# A minibinder for a Clostridioides difficile BglG family transcription antiterminator

Target sequence: MDTKIIEYVEEILEVINNQYTFDLRNDSVLFDDLVLHFKSILNSKSYNLNKVNPLINTIKSNYPLAFEITLNAIEKVFKNSIYSLTEDEIGYVSLHIGAGIERFFQNNIKCKNVVLVCGSGYGSSRLLEVQLNKVFHDKINILQCLSFNQFLASELSDVDIIISTIPLNHDSIPIVLVDLKLLKKDIENISKSITNNSHIYNNLLDNFFDKNLFIVNLK

Starting binder: SVQEEADRVYEEAMDLIFEHGIGKLRREFEFIDYFKNGADNAKTMEELKIALENLKTVLRIIKRLLS

Predicted structure:
């Protein structure tokens, strides 16, 4: 029983890694929780009892991807097993998998230190700061909001990304040029900079040339 | 190409997320970003196809939640 349960858990985590790119195999909290939970489920099945889950609809509506990942992994691992898990039981397992995915994000997507530069004044920069925090939550930490002159006078240490409403240059820190209204394209560009710093470094030059060409041609 | 399809799926998902509010679909936004980054940094066709399938899964979930 215990050896077989350990094998099931290991196989489930392997499927999740291979199919969904969430490597949860070294999460000891998840591993121990799953082993304990599967012991409970399979013990009930040895008495021809299925666990009931009064939260199943809440789980499916609030954690639909975690539920689907778990369902798919269990179906693959238990395909040739003498055991068959119900949707209710898969729902309980998916809470543990979901918590593991949240730990994975916390450990593998680091919070980025951000400086915000706004050319239109500190009132507008405060609104943009609120919008950025609403969208990006714990993925960014806005250290300062600077004017252009403050930016020129500042030595920026421990800054991962500069978000600016005006065109800027910096030798080493990537800059994301954004509209004050924080358009969909701006959100996408910031997301890209958070997760892939090497490709965002050149984004400033492309935006700078397009913006300058646009301004010149309007006249 | 597989990358072009990944880009199209990502944009369709982002259109829906922005239309209906990032706050309402915040988890789906996190997943779509994660898998898009996987597609953009894929080193093999296998990795790219895995990322595309996962992008499609998130888009399907978004559509189901909004239906």
């Amino acid at each position: 029983m215990d050896t077989k349960i350990i094998e099931y858990v290991e196989e489930i985590l392997e499927v999740i890694n291979n199919q969904y790119t969430f490597d949860l195999r070294n999460d000891s909290v998840l591993f121990d929780d799953l082993v304990l939970h599967f012991k409970s489920i399979l013990n009930s099945k040895s008495y021809n009892l299925n666990k009931v889950n009064p939260l199943i609809n809440t789980i499916k509506s609030n954690y639909p991807l975690a539920f689907e990942i778990t369902l798919n992994a269990i179906e693959k691992v238990f395909k040739n097993s003498i055991y068959s898990l119900t949707e209710d039981e898969i729902g309980y397992v998916s809470l543990h998998i979901g918590a593991g995915i949240e730990r994975f994000f916390q450990n593998n997507i680091k919070c980025k230190n951000v400086v915000l530069v706004c050319g239109s004044g500190y009132g507008s920069s405060r609104l943009l700061e609120v919008q950025l925090n609403k969208v990006f939550h714990d993925k960014i930490n806005i250290l300062q909001c600077l004017s252009f002159n403050q930016f020129l006078a500042s030595e920026l240490s421990d800054v991962d990304i500069i978000i600016s409403t005006i065109p800027l240059n910096h030798d080493s820190i990537p800059i994301v040029l954004v509209d004050l209204k924080l358009l969909k394209k701006d959100i996408e560009n910031i997301s890209k900079s958070i997760t892939n710093n090497s490709h965002i470094y050149n984004n400033l030059l492309d935006n700078f040339f397009d913006k300058n060409l646009f301004i010149v041609n309007l006249k | 190409s597989v990358q072009e399809e990944a880009d199209r799926v990502y944009e369709e998902a982002m259109d829906l997320i922005f239309e209906h509010g990032i706050g309402k679909l915040r988890r789906e936004f996190e997943f779509i970003d994660y898998f898009k980054n996987g597609a953009d940094n894929a080193k093999t066709m296998e990795e790219l196809k895995i990322a595309l399938e996962n992008l499609k899964t998130v888009l399907r979930i978004i559509k189901r939640l909004l239906s």

The binder's three helices meet a largely helical site. Target Phe22, Leu65, Ile101, Phe104 and Phe105 form a hydrophobic patch, while target Lys184, Ile187 and Glu188 offer a partly charged surface.

All structures and binding outcomes here are computational estimates, and none has been measured. Each design is made from and compared with the template, the best design so far. Substitutions always refer to the binder.

## The aromatic contacts and their neighbors

Binder Phe18 rests against target Leu183, Lys184 and Ile187, while binder Asn54 touches target Tyr20 and hydrogen-bonds to the Gln19 backbone. What does F18W+N54H do?

The calculation strongly disfavors it. Both new residues keep these partners, and binder Tyr34 gains a hydrogen bond to target Thr21, so the contacts do not explain the result.

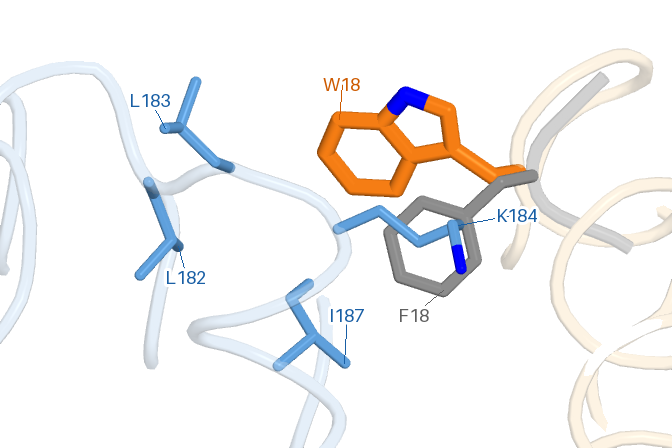
F18W beside target Leu183, Lys184 and Ile187, with the old side chain gray, the new one orange and target residues blue. The close-ups each come from a single predicted structure, whose polar contacts are dashed; the description keeps to bonds found in a majority of the models.

Binder Phe31 nestles among target Phe22, Leu65, Ile101 and Phe105, and binder Asn41 grazes target Asn196. How does F31L+N41D fare?

It is strongly disfavored. Leu31 reaches only target Leu65 and Phe105, and Asp41 brushes target His199. Leucine may fill the patch less well than a ring, though the added charge could also matter.

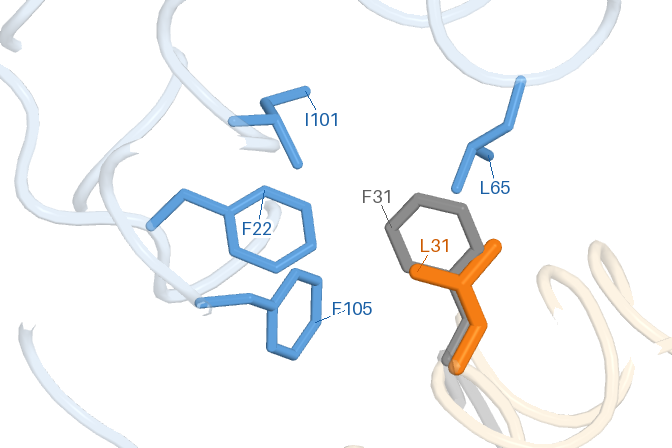
F31L among target Phe22, Leu65, Ile101 and Phe105.

What about F31E+I50Q, which replaces that same ring and binder Ile50, at the fringe of target Asn18, Gln19 and Thr21?

This design is heavily disfavored and cannot be reliably placed on the target. Burying a carboxylate among hydrophobic side chains is a likely cost.

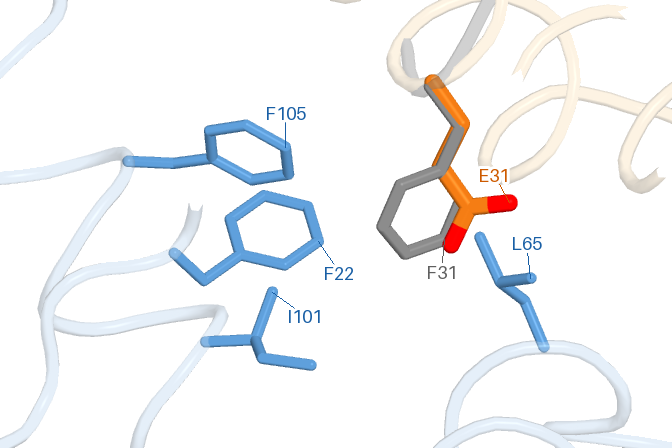
F31E laid onto the template's pose, with target Phe22, Leu65, Ile101 and Phe105.

Binder Phe29 touches target Ile187. Binder Tyr34 lies against target Phe22, Phe104 and Phe105 and hydrogen-bonds to the Thr21 backbone. What follows from F29T+Y34A?

The calculation disfavors it by a wide margin and finds no dependable binding arrangement. Removing both rings probably strips away too much nonpolar surface.

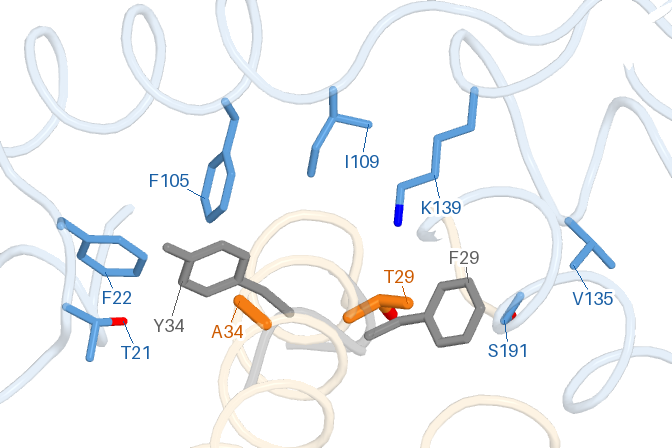
F29T+Y34A near target Thr21, Phe22, Phe105 and Val135.

Binder Arg27 leans on target Tyr63 and forms a salt bridge with target Glu102. What if it changes along with Tyr34, in R27G+Y34F?

The pair is disfavored. Gly27 makes no lasting contact, while Phe34 keeps the aromatic partners but lacks the hydrogen bond. Either loss could matter, as could glycine's tendency to loosen helices.

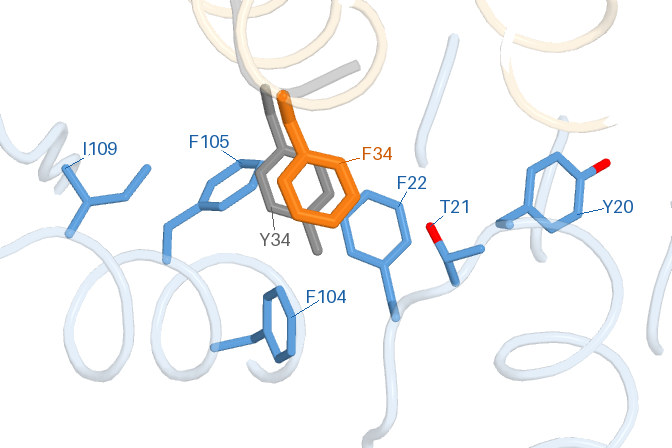
Y34F beside target Thr21, Phe22, Phe104 and Phe105.

How does Y34Q+R60Y compare, altering the same tyrosine and binder Arg60, the salt-bridge partner of target Glu68?

It is strongly disfavored, with no trustworthy pose. Glutamine presumably cannot replace a ring among phenylalanines, and tyrosine cannot supply arginine's charge.

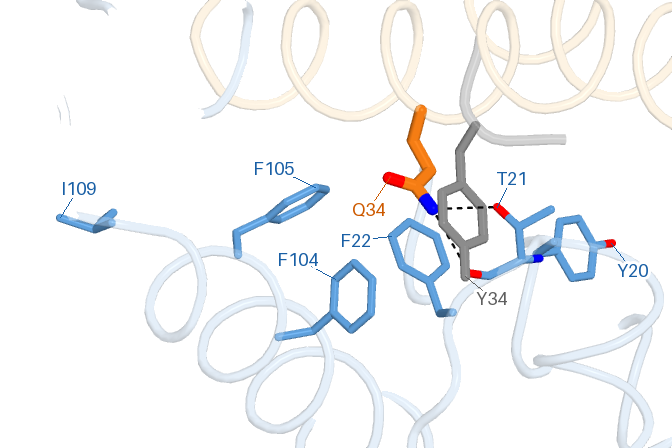
Y34Q with target Thr21, Phe22, Phe104 and Phe105.

Binder Asp33 hydrogen-bonds to target Ser191. What happens when it and neighboring Tyr34 grow, in D33Y+Y34W?

The calculation sharply disfavors the result. Trp34 keeps the aromatic partners and bonds to target Thr21, while Tyr33 meets target Ile200. The binder shifts, parting its Tyr10 from target Glu188 and its Phe29 from target Ile187, perhaps to accommodate the bulk.

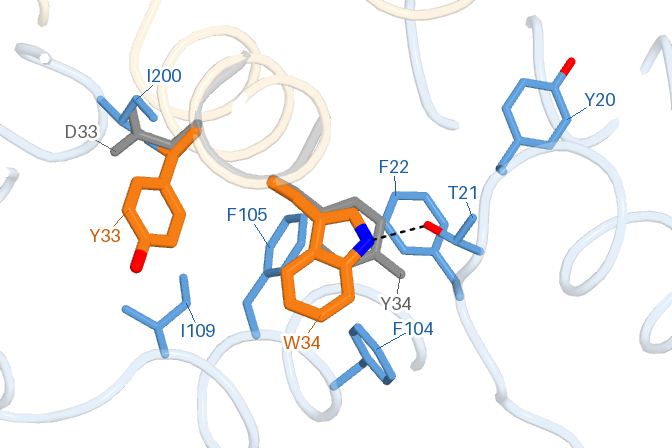
D33Y+Y34W near target Thr21, Phe22, Phe105 and Ile200, with the old binder laid onto the new pose.

Binder Leu65 touches target Pro64. What does F31V+L65Y do, changing it together with Phe31 in the hydrophobic patch?

This design is disfavored. Val31 retains only target Leu65 and Phe105, and Tyr65 finds no steady partner. The missing ring at position 31 is again a plausible cause.

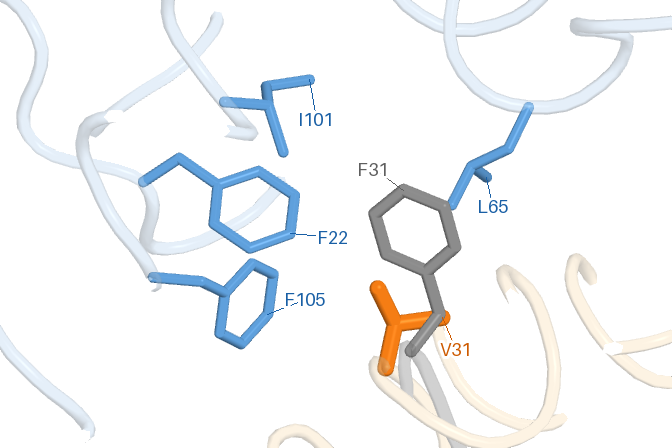
F31V among target Phe22, Leu65, Ile101 and Phe105.

## Around target Tyr63, Pro64 and Leu65

Binder Val58 skims target Leu65, and binder Ile61 covers target Pro64 and Leu65. How is V58A+I61L judged?

The calculation disfavors it. Ala58 still skims its partner and Leu61 adds target Glu68. Elsewhere, binder Glu30 gains target Phe105, but binder Asp33 loses its hydrogen bond and binder Leu65 leaves target Pro64. Altered packing between the helices may be responsible.

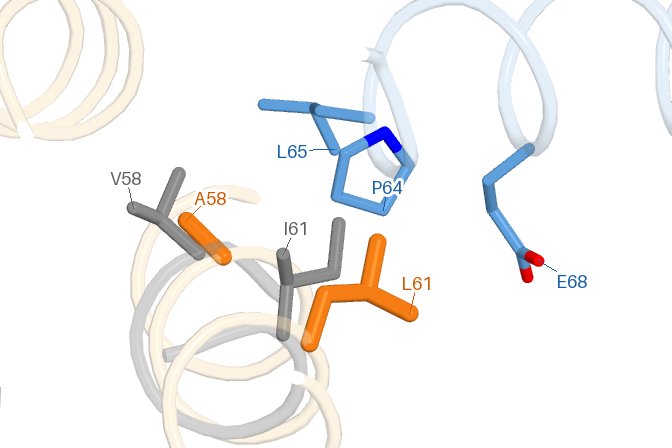
V58A+I61L facing target Pro64, Leu65 and Glu68.

Binder Phe35 contacts target Phe22. What comes of R27L+F35T, which also replaces the arginine beside target Tyr63 and Glu102?

It is disfavored by a large margin. Leu27 turns to target Leu65 and Phe105, Thr35 has no stable contact, and nearby packing rearranges. The new hydrophobic contacts apparently cannot offset losing a salt bridge and a ring.

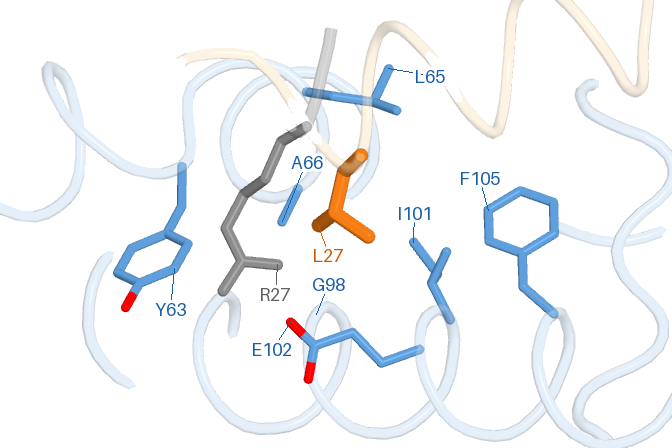
R27L near target Tyr63, Leu65, Glu102 and Phe105.

Binder Met14 lies against target Glu188, and binder Leu65 against target Pro64. What is the effect of M14K+L65I?

The calculation is about neutral, so the template stays. Neither new residue holds a contact, and the pose shifts, separating binder Glu11 from both target Lys184 and Glu188. Losing an attraction and a repulsion together may roughly balance.

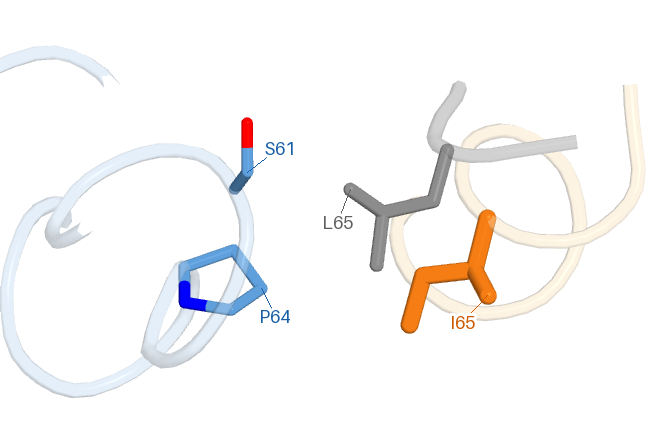
L65I beside target Ser61 and Pro64.

## The face of the middle helix

Binder Glu30 only brushes target Phe105 and Lys139, while binder Asn37 rests on target Thr195. Where does E30Q+N37A stand?

It is favored by the calculation and becomes the template. Gln30 settles against target Phe105, Ala37 keeps target Thr195, and binder Arg27 gains a hydrogen bond to the target Asn62 backbone. A neutral amide may suit the aromatic surface better than a charge, and alanine supports helices, but their contributions cannot be separated.

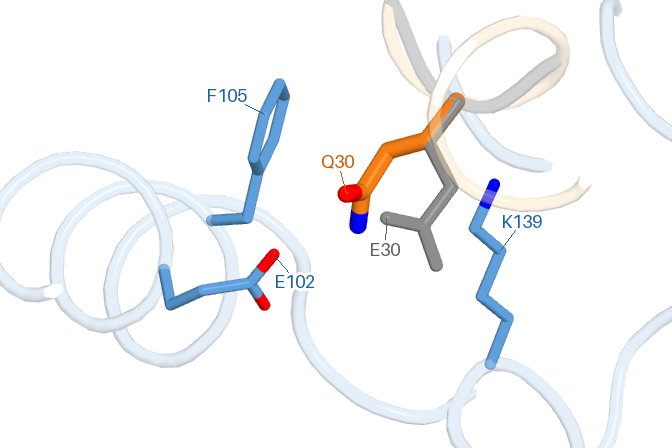
E30Q near target Glu102, Phe105 and Lys139.

Binder Tyr34 and Phe35 share target Phe22, with the tyrosine also reaching target Thr21, Phe104 and Phe105. What does Y34V+F35W bring?

The calculation strongly disfavors it. Val34 touches only target Phe105 and Ile200, while Trp35 adds packing and a backbone hydrogen bond at target Tyr20. Losing the tyrosine probably outweighs these and other new contacts.

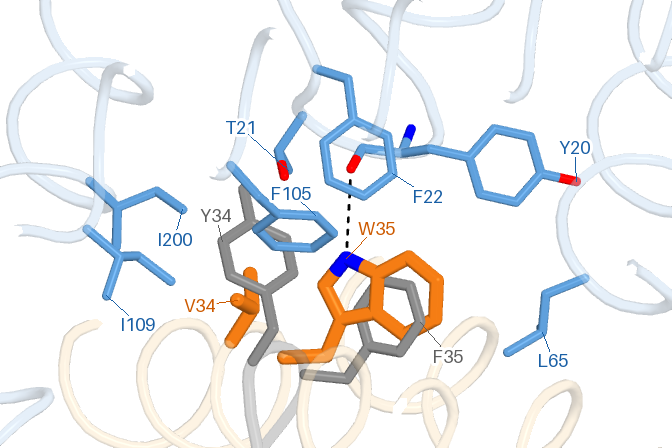
Y34V+F35W with target Tyr20, Phe22, Phe105 and Ile200.

What about F31Y+D33N, which changes the binder's ring among target Phe22, Leu65, Ile101 and Phe105, and its aspartate bonded to target Ser191?

This pair is favored and joins E30Q+N37A in the template. Tyr31 contacts target Leu65 and Phe105, Asn33 touches target Ser191 without the bond, and binder Asn41 gains a hydrogen bond to target Asn196. Leucine and valine at position 31 have the same partners in disfavored designs, so those contacts alone are no explanation. Keeping a ring, removing a charge or forming the new bond may count.

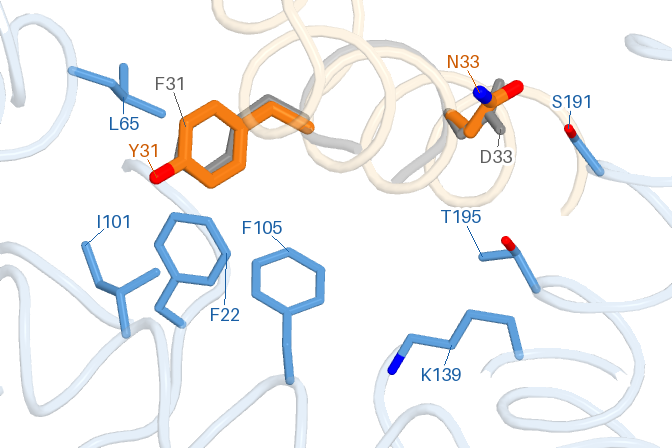
F31Y+D33N near target Phe22, Leu65, Phe105 and Ser191.

## The flanks of the interface

Binder Tyr10 meets target Glu188, and binder Gln30 meets target Phe105. How does Y10F+Q30L turn out?

It is disfavored. Phe10 keeps its partner, but Leu30 only grazes target Phe105 and Lys139. Position 30 may prefer a neutral polar side chain, although the lost hydroxyl at position 10 could contribute.

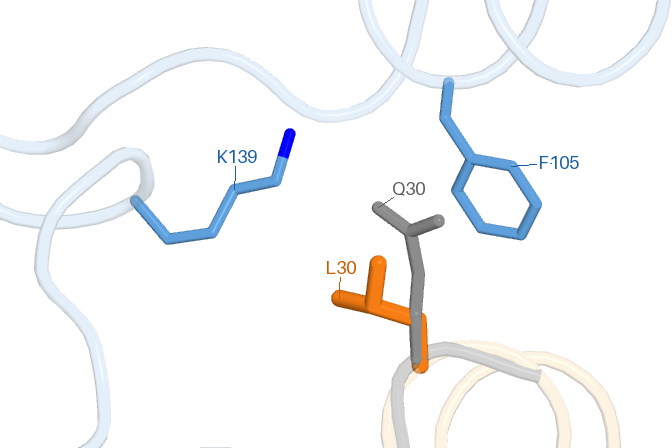
Q30L beside target Phe105 and Lys139.

Binder Glu28 lightly touches target Pro64, where binder Leu65 also sits. What does E28A+L65M change?

The calculation shows no real preference, and the template is kept. Ala28 brushes target Leu65, Met65 holds target Pro64, and binder Tyr31 gains target Phe22 and Ile101. These peripheral positions seem tolerant.

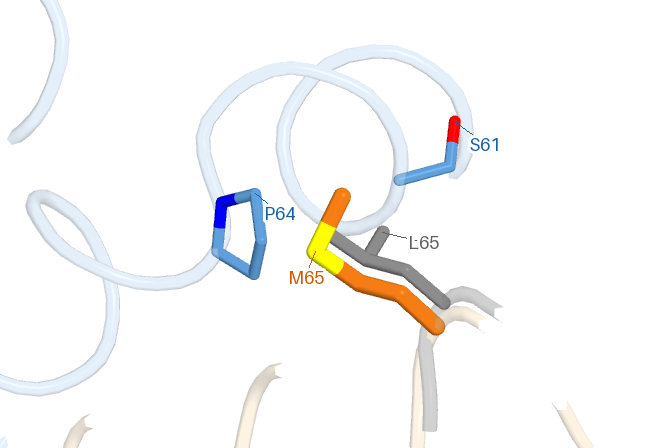
L65M beside target Ser61 and Pro64.

Binder Phe18 now contacts target Lys184 and Ile187, and binder Phe35 contacts target Phe22. How does F18L+F35Y compare?

It comes out about level and is not carried forward. Leu18 keeps both partners and Tyr35 adds packing and a backbone hydrogen bond at target Tyr20, while binder Ile22 loses target Ile187. Both substitutions may be tolerated, or their effects may cancel.

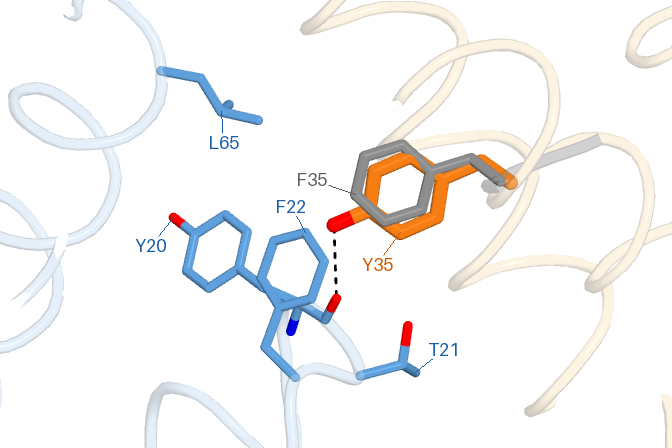
F35Y near target Tyr20, Thr21 and Phe22.

Binder Met14 touches target Glu188, whereas binder Lys43 sits in a loop without a steady partner. What results from M14Q+K43L?

The calculation disfavors it. Gln14 moves to target Lys184, and Leu43 remains unengaged. Binder Ile22 loses target Ile187, and binder Arg26 loses target His137 and a bond to the Val135 backbone, suggesting that this flank loosens.

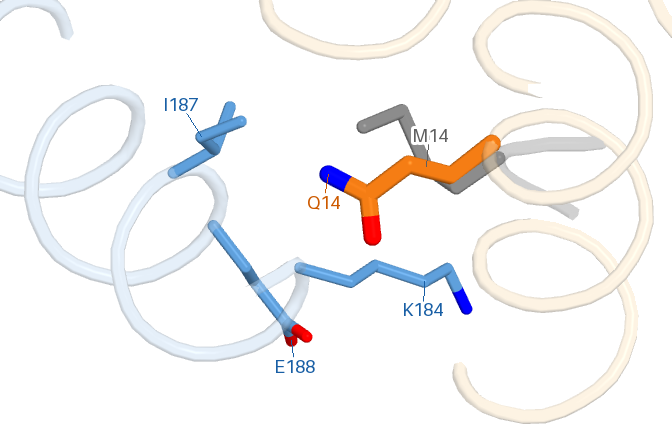
M14Q near target Lys184, Ile187 and Glu188.

## The whole interface

The best design carries E30Q+F31Y+D33N+N37A. The calculation strongly favors it over the start and predicts its interface with confidence.

Final binder: SVQEEADRVYEEAMDLIFEHGIGKLRREFQYINYFKAGADNAKTMEELKIALENLKTVLRIIKRLLS

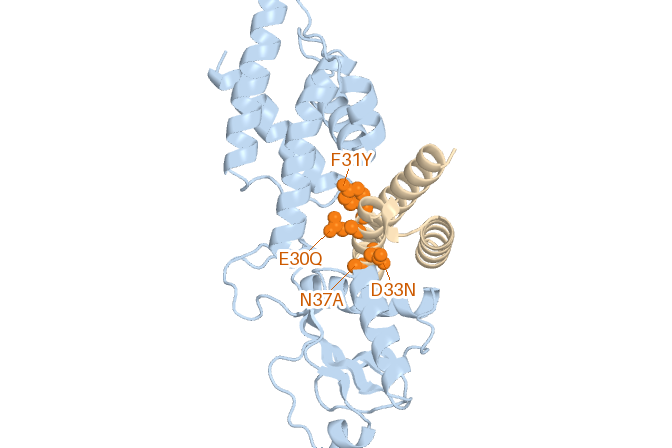
The final complex, with the target pale blue, the binder pale orange and side chains that differ from the start as orange spheres.

Because the substitutions come in pairs, preferences at single positions are inferences. The predictions favor an aromatic middle helix against the target's hydrophobic patch: tyrosine or phenylalanine at binder positions 31 and 35, and Tyr34 bonding to the target Thr21 backbone. Around these, they favor uncharged Gln30, Asn33 and Ala37.

On the binder's flanks, the favored designs keep Arg27 by target Tyr63, Phe29 by target Ile187, Arg60 by target Glu68 and Ile61 by target Pro64, while binder position 65 accepts several aliphatic side chains. The predictions argue against nonaromatic residues at position 31, replacing Tyr34 or Arg27, and enlarging positions 33 and 34 together.